Substitutions in a nanobody against ribosome hibernation promoting factor

A glutamate on a helix, with an arginine as its next neighbor, stood out at the site on the target, ribosome hibernation promoting factor from Pseudomonadota. The site ran along that helix and over the adjacent N-terminal strand. The binder was a 115-residue nanobody, numbered straight along its chain with no antibody scheme.

Target: MNLNLSGHHLEITPAIREHVVSKLGKIERHFDNMIDVNVILSVEKLKQKAEANVHLSGKTIFVESDDTNLYVAIDNLIEKLDRQIIKHKEKQAARRHDESGNPPAVGQE

Starting design: EVQLVESGGGLVQTGDSLRLSCAASGSDGPFFIMAWFRQAPGKQRELVARVGYGGYTKYADFAKVRFTISRDTAKQTVYLQMSSLRPEDTAVYYCAVVDLSRTYWGQGTQVTVSS

This is the structural model for those sequences.
């Protein structure tokens, strides 16, 4: 798994880093496989923006949030990401139920 | 600059227990993921276990029953408690940590399990 946090016109301070890690940690139990997580924080005048591209097995999720307060933008971003992950998991569960497929007798592939 | 210091490896007998430790220094953290990998001679490096900042754990199938991963975030240290060791557990065990920019690897610690 690869995790990247970068800033555009914004220094990633220890406090910002800790906040991002803490919020991502709260939703990690909903992920069985996070392959890549890319978070970009940016500042343009009074606009604080947070964006994330998350690559799961076979799917990419993109979310973004803006606020005058960077920490609020981050919190909203993680909430949106959590909702998208839950929606993705529900779609996968519905597909398996509808197909009525049996798992392979052997634990390969 | 992150440096990983592994300890706790050695030569033990079948059925013994070992506790591996890996302390990370050179960064204020926090680390998102801390993990243990292993590589036996002639084999590819494989995940043993990982633990996230929120405490979520994932284990390889061979490790689910006999091994326990834990972390101490305040000390920036990850542990691997290995129980009921078998000769097939003989490998170099590597610590890995993921921060918000890259993955860091330890130099590895040898674990040898004799009959």
């Amino acid at each position: 798994m690869n995790l990247n946090l970068s800033g555009h016109h914004l220094e990633i301070t220890p406090a910002i880093r800790e906040h991002v890690v803490s919020k991502l940690g709260k939703i990690e139990r909903h992920f069985d496989n996070m392959i890549d997580v890319n978070v970009i924080l940016s500042v343009e005048k009074l606009k604080q923006k947070a964006e994330a591209n998350v690559h799961l097995s076979g799917k990419t999720i993109f979310v973004e949030s803006d606020d005058t307060n960077l920490y609020v933008a981050i919190d909203n971003l993680i909430e949106k990401l959590d909702r998208q992950i839950i929606k993705h998991k529900e779609k996968q569960a519905a597909r398996r139920h509808d197909e009525s497929g049996n798992p392979p007798a052997v634990g390969q592939e | 600059e992150v440096q990983l210091v592994e300890s706790g490896g050695g030569l033990v007998q079948t059925g013994d227990s070992l506790r591996l430790s890996c302390a990370a220094s050179g960064s204020d953290g926090p680390f998102f993921i801390m993990a243990w990998f292993r590589q036996a001679p002639g084999k590819q490096r494989e995940l043993v276990a990982r633990v996230g900042y929120g405490g979520y754990t994932k284990y390889a199938d061979f490790a689910k029953v006999r091994f326990t991963i834990s972390r101490d975030t305040a000390k920036q240290t990850v542990y691997l408690q290995m129980s009921s060791l078998r000769p097939e557990d003989t490998a170099v065990y590597y610590c890995a940590v993921v921060d918000l920019s890259r993955t860091y690897w330890g130099q590895g610690t040898q674990v040898t399990v004799s009959s």

Every structure and outcome here was computed, and none was measured at the bench. Each mutant carried one substitution and was compared with the template, the best design up to that point.

The predicted effect of L100G on binding was detrimental. Leu100, in the binder's CDR3, had rested against the target's Leu3, Leu5, Arg17 and Val21, with its backbone hydrogen-bonded to that of Leu5. The glycine mutant could not be placed on the target with confidence. Removing the side chain probably left a hydrophobic gap between strand and helix and loosened the loop.

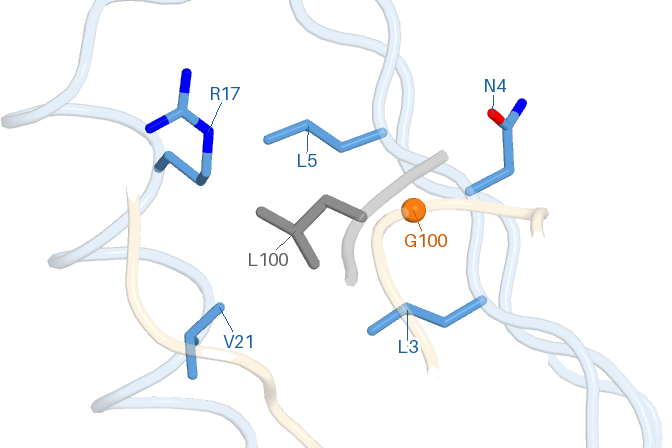
L100G laid onto the template's pose near target Leu3, Leu5, Arg17 and Val21, with the old side chain gray, the new one orange and target residues blue. Dashes in these pictures mark polar contacts in a single prediction; the text counts only contacts that most of the models share.

For binding to the target, Y53K was predicted to be harmful. The CDR2 tyrosine had lain against Val21 and Ser22 of the target helix, and with lysine no reliable arrangement of the complex emerged. A narrow, charged chain seemed a poor replacement for a broad ring on that surface.

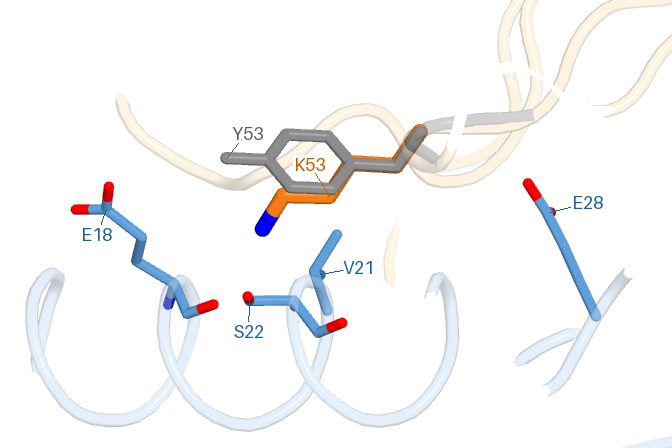
Y53K laid onto the template's pose, with target Glu18, Val21, Ser22 and Glu28.

With F32E, the modelled affinity fell. Phe32, in CDR1, had been nestled among the target's Met1, Leu3, Leu24 and Met34, while the mutant's position on the target was uncertain. Burying a carboxylate among nonpolar side chains costs it its water, which was the likely penalty.

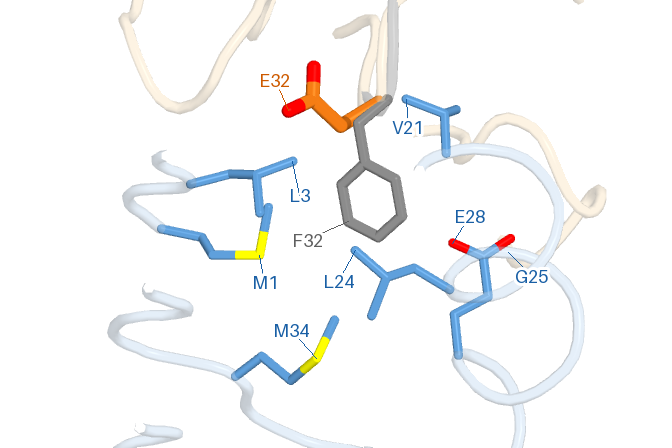
F32E laid onto the template's pose, with target Met1, Leu3, Leu24 and Met34.

K58H weakened the predicted affinity. Lys58, in CDR2, had donated hydrogen bonds to the backbone of the target's Asp32 and to Asn33. The histidine mutant yielded no trustworthy complex, perhaps because this shorter, mostly uncharged side chain could not reach the same partners.

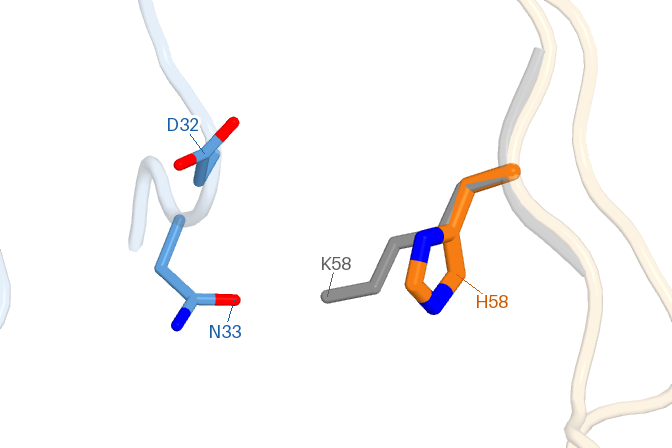
K58H laid onto the template's pose, with target Asp32 and Asn33.

The computed effect of K58N was unfavorable. Asparagine can donate hydrogen bonds, but there was no dependable model to show it taking over those of lysine to the target's Asp32 and Asn33. Both substitutions at this position suggested that length or positive charge mattered in the starting design.

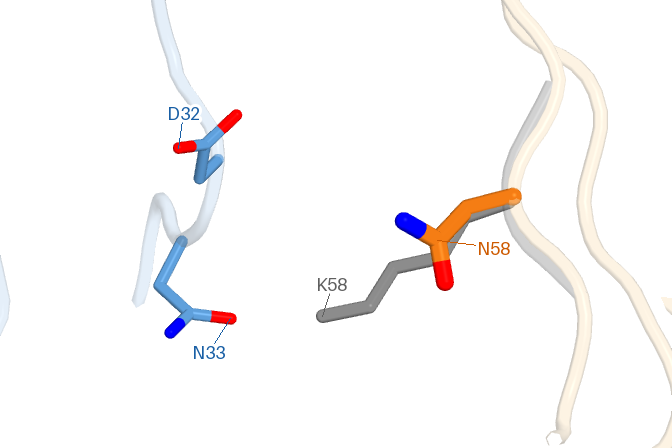
K58N laid onto the template's pose, with target Asp32 and Asn33.

For predicted binding, I33F was beneficial. In CDR1, Ile33 had touched only the target's Met1, whereas phenylalanine reached Phe31 as well. The neighboring binder residue, Phe32, gave up Met1 and gained Gly25 and Phe31. The target's Arg17 lost a hydrogen bond from the backbone of binder Gly29 and its packing with Leu100. A larger nonpolar contact at the end of the helix apparently outweighed those losses, and this mutant became the template.

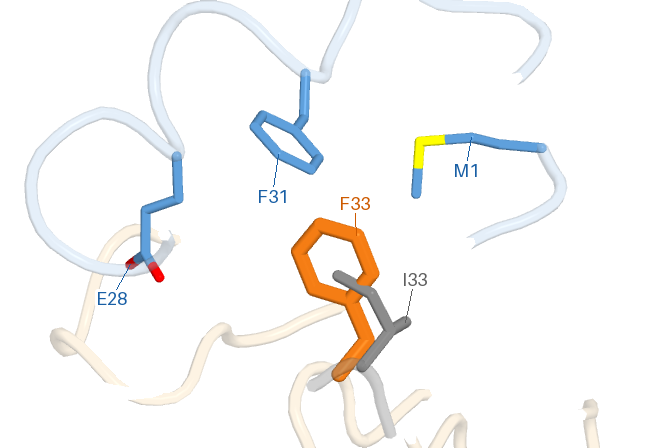
I33F, with target Met1, Glu28 and Phe31.

With G54A, the computed affinity rose. Gly54, in CDR2, had offered just a backbone hydrogen bond to the target's Glu28. Alanine kept that bond and set its methyl group against Gly25 and Glu28. Binder Phe32 also came into contact with Glu28, while Lys58 stopped leaning on the target's Asp32. A glycine leaves a shallow hollow on a helix, and the methyl plausibly filled the one at Gly25. G54A was carried forward alongside I33F.

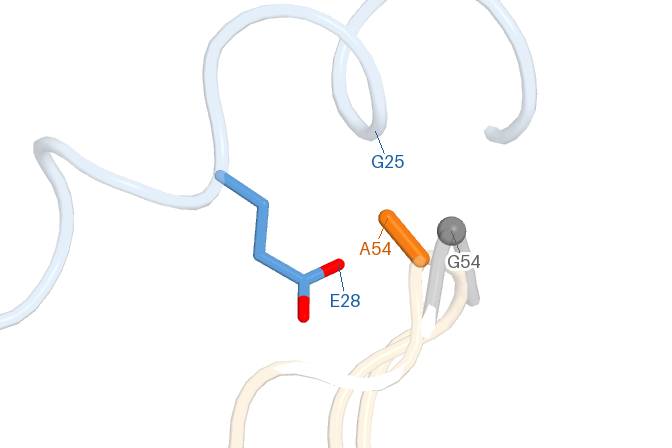
G54A, with target Gly25 and Glu28.

L100Q greatly weakened the predicted affinity. In this template, Leu100 sat among the target's Leu3, Leu5, Val20, Val21 and Leu24 and still paired with the Leu5 backbone. Glutamine left the binding geometry unresolved. It is close to leucine in size, so together with the glycine result this suggested that the pocket needed bulk that was also nonpolar.

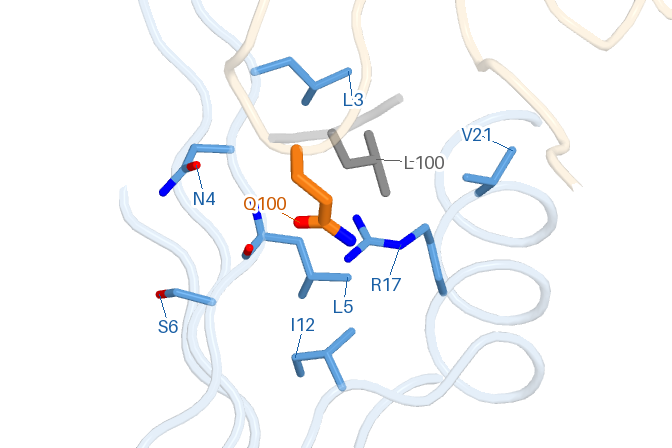
L100Q laid onto the template's pose, with target Leu3, Leu5 and Val21.

The modelled effect of F33L on binding was strongly detrimental. Phe33 had covered the target's Met1 and Phe31, but leucine only grazed Met1. Binder Phe32 also came away from Val21 and Gly25 on the helix. Hydrophobic character alone seemed insufficient, and the larger ring may have helped to seat its neighbor.

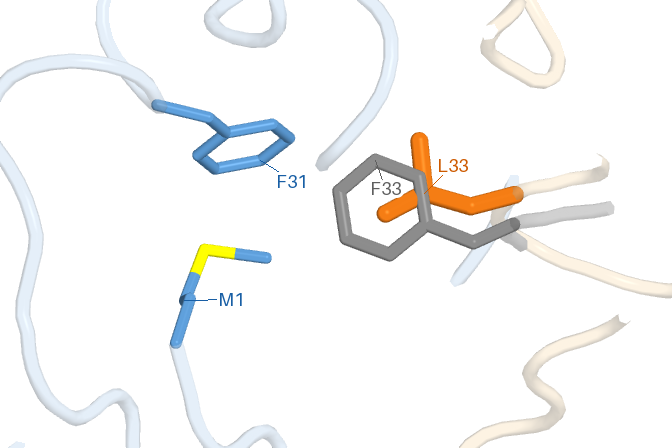
F33L, with target Met1 and Phe31.

For binding to the target, F33V was predicted to be very harmful. Valine kept neither the Met1 nor the Phe31 contact and found no lasting replacement, and binder Phe32 lost the target's Val21, Gly25 and Glu28. A new salt bridge from binder Lys58 to target Asp32 did not compensate. Isoleucine, leucine and valine had all fared worse than phenylalanine, probably for lack of its reach and flat face.

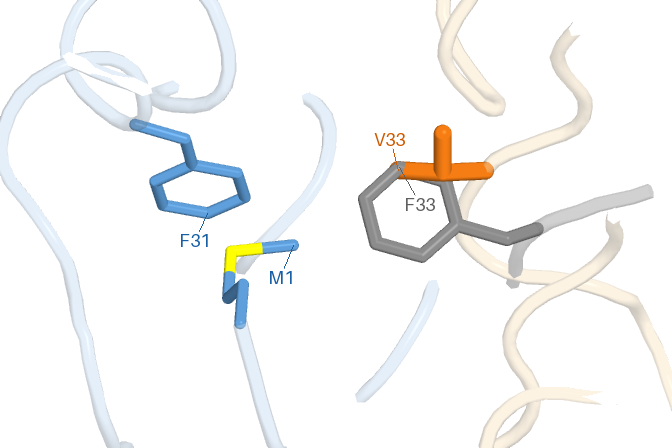
F33V, with target Met1 and Phe31.

With Y53K, this time on the template carrying I33F and G54A, the predicted affinity fell sharply. Tyr53 had packed against the target's Val21 and Ser22 and bonded to Glu28 through its backbone. Lysine stayed on Val21 and formed a salt bridge with Glu18, but lost Ser22 and Glu28. The salt bridge from binder Arg50 to target Asp32 also disappeared. An exposed ion pair was apparently worth less than the ring and the loop position it supported.

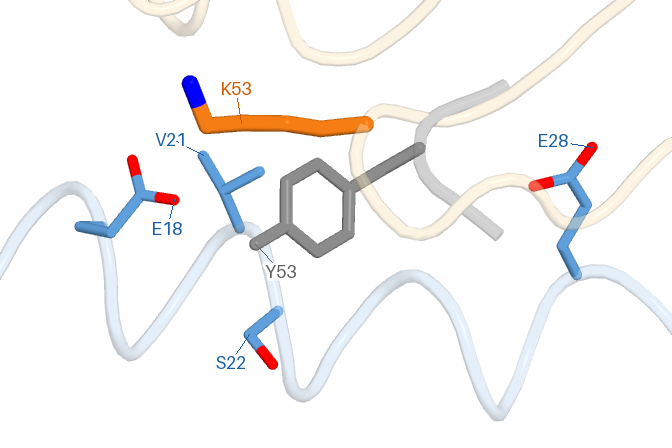
Y53K, with target Glu18, Val21, Ser22 and Glu28.

Y56R substantially weakened the computed affinity. Like the CDR2 tyrosine before it, arginine lay against the target's Glu28 and Arg29 and made a backbone hydrogen bond to Glu28. The only contact lost was the packing of binder Ala54 on Glu28, which hardly explained so large a drop. Repulsion from Arg29 or the absence of a flat ring may have contributed.

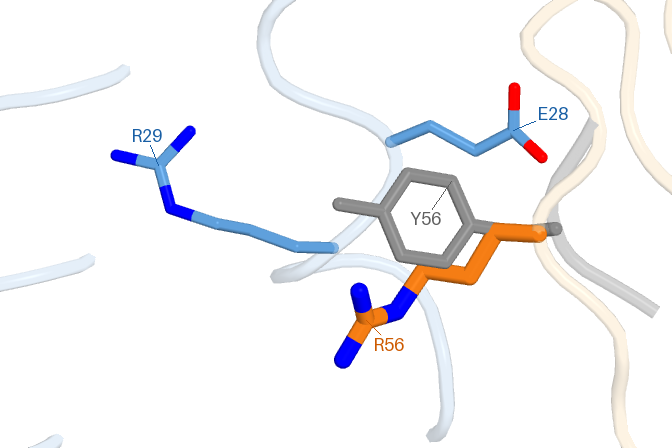
Y56R, with target Glu28 and Arg29.

The predicted effect of S101Q on binding was favorable. Ser101, in CDR3, had hydrogen-bonded to the target's Arg17. Glutamine preserved that interaction and also reached Ile12, in the loop before the helix. The added packing was the likely source of the gain, and the mutant became the template.

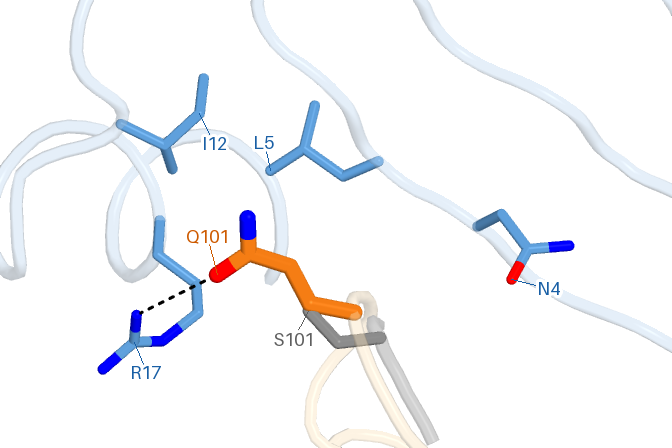
S101Q, with target Leu5, Ile12 and Arg17.

For modelled binding, Q101I was beneficial. Isoleucine gave up glutamine's hydrogen bond to the target's Arg17, held on to Ile12 and added Leu5. Arg17 instead gained hydrogen bonds to the backbones of binder Pro30 and Asp99. The position therefore appeared better spent on nonpolar packing, since the main chain could satisfy the arginine. Ile101 joined Phe33 and Ala54 in the template.

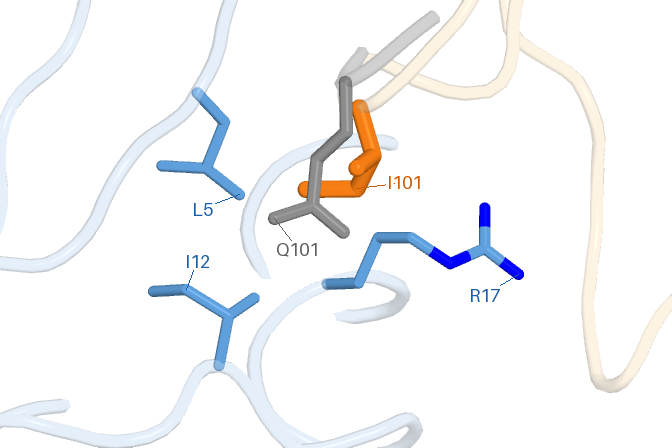
Q101I, with target Leu5, Ile12 and Arg17.

With Y53L, the predicted affinity dropped steeply. Leucine retained the backbone hydrogen bond to the target's Glu28 but none of tyrosine's packing on Val21 and Ser22. The losses extended further: binder Asp28 left target Pro14, Pro30 left Val21, and Arg50 left Met1. Neither a charged nor an aliphatic side chain had replaced Tyr53, which suggested that its ring helped hold the nanobody against the helix.

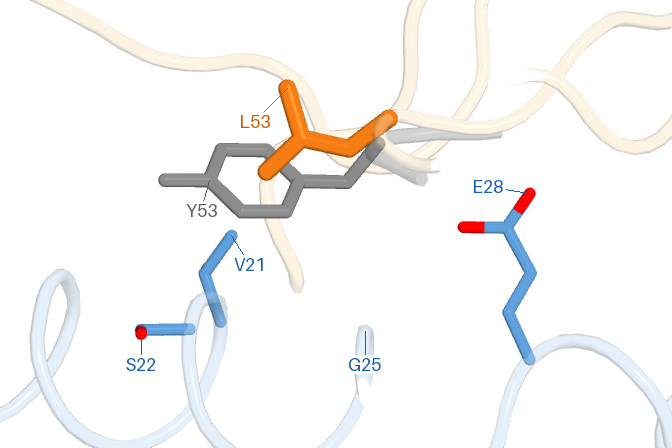
Y53L, with target Val21, Ser22, Gly25 and Glu28.

G52D severely weakened the modelled affinity. Gly52, in CDR2, had only brushed the target's Glu28, and the aspartate mutant had no well-defined placement. It probably crowded a tight spot and brought a negative charge next to the glutamate held by this loop. A residue with almost no contact could still, it seemed, leave little room for change.

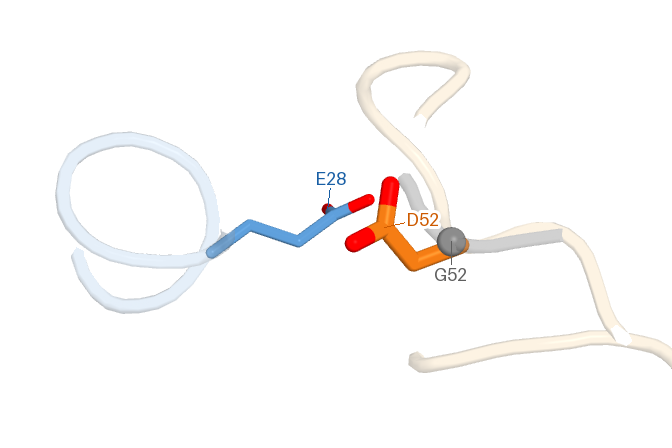
G52D laid onto the template's pose, with target Glu28.

The computed effect of D99Q on binding was strongly unfavorable. Asp99, in CDR3, had bonded to the target's Arg17 through its backbone, which glutamine could in principle also do, yet the mutant gave no credible complex. The contacts did not account for this. The aspartate may have shaped the loop, or its charge may have complemented Arg17.

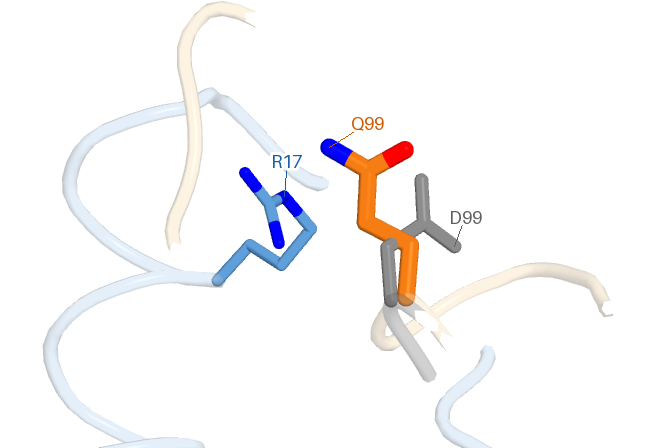
D99Q laid onto the template's pose, with target Arg17.

For binding to the target, Y56F was predicted to be inconsequential. Phenylalanine matched tyrosine's packing on the target's Glu28 and Arg29 and its backbone hydrogen bond to Glu28. The hydroxyl thus looked dispensable, while the earlier arginine result was consistent with a preference for an uncharged ring. The template kept Tyr56.

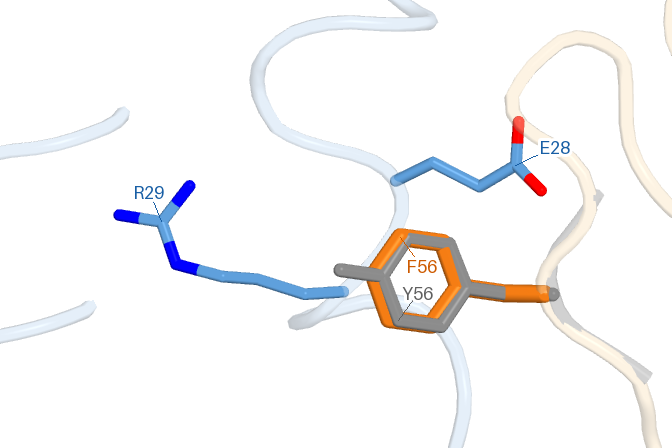
Y56F, with target Glu28 and Arg29.

The best design overall carried I33F, G54A and S101I, the last reached by way of glutamine. It was predicted to bind far better than the starting design, and its interface was modelled with confidence.

Final design: EVQLVESGGGLVQTGDSLRLSCAASGSDGPFFFMAWFRQAPGKQRELVARVGYAGYTKYADFAKVRFTISRDTAKQTVYLQMSSLRPEDTAVYYCAVVDLIRTYWGQGTQVTVSS

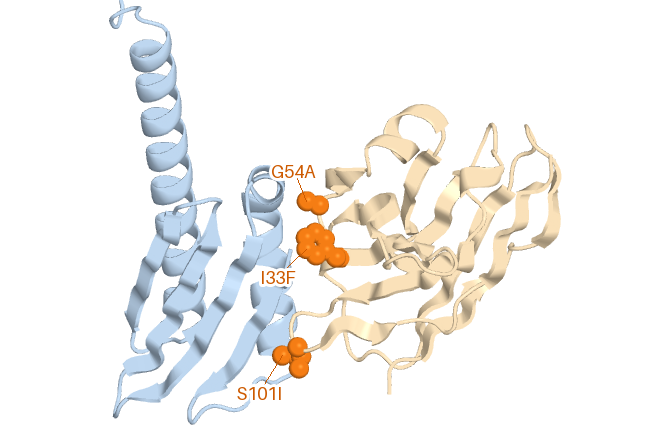
The whole final complex, with the target pale blue, the binder pale orange and the side chains that differ from the start as orange spheres.

Taken together, the predictions favored nonpolar side chains between the target's strand and helix. Binder Leu100 filled the pocket of Leu3, Leu5, Val20, Val21 and Leu24, and Ile101 extended the packing to Ile12. Phe32 spanned Leu3 and the helix from Val21 to Phe31. Position 33 did best as phenylalanine, which in the final model lay on Met1 and Leu3. Along the helix, the preferred residues were tyrosine at 53 over Val21 and Ser22, alanine at 54 against Gly25, and either tyrosine or phenylalanine at 56 over Glu28 and Arg29.

The main polar contacts in the final model came from the binder's backbone: positions 53, 54 and 56 to the target's Glu28, positions 30 and 99 to Arg17, and position 100 to Leu5. The predictions also favored keeping Gly52 and Asp99, as well as Lys58, though that was varied only in the starting design. They disfavored charge at 32, 52, 53 or 56, glycine or a polar side chain at 100, and smaller aliphatic residues in place of the rings at 33 and 53, even where a new salt bridge appeared in exchange.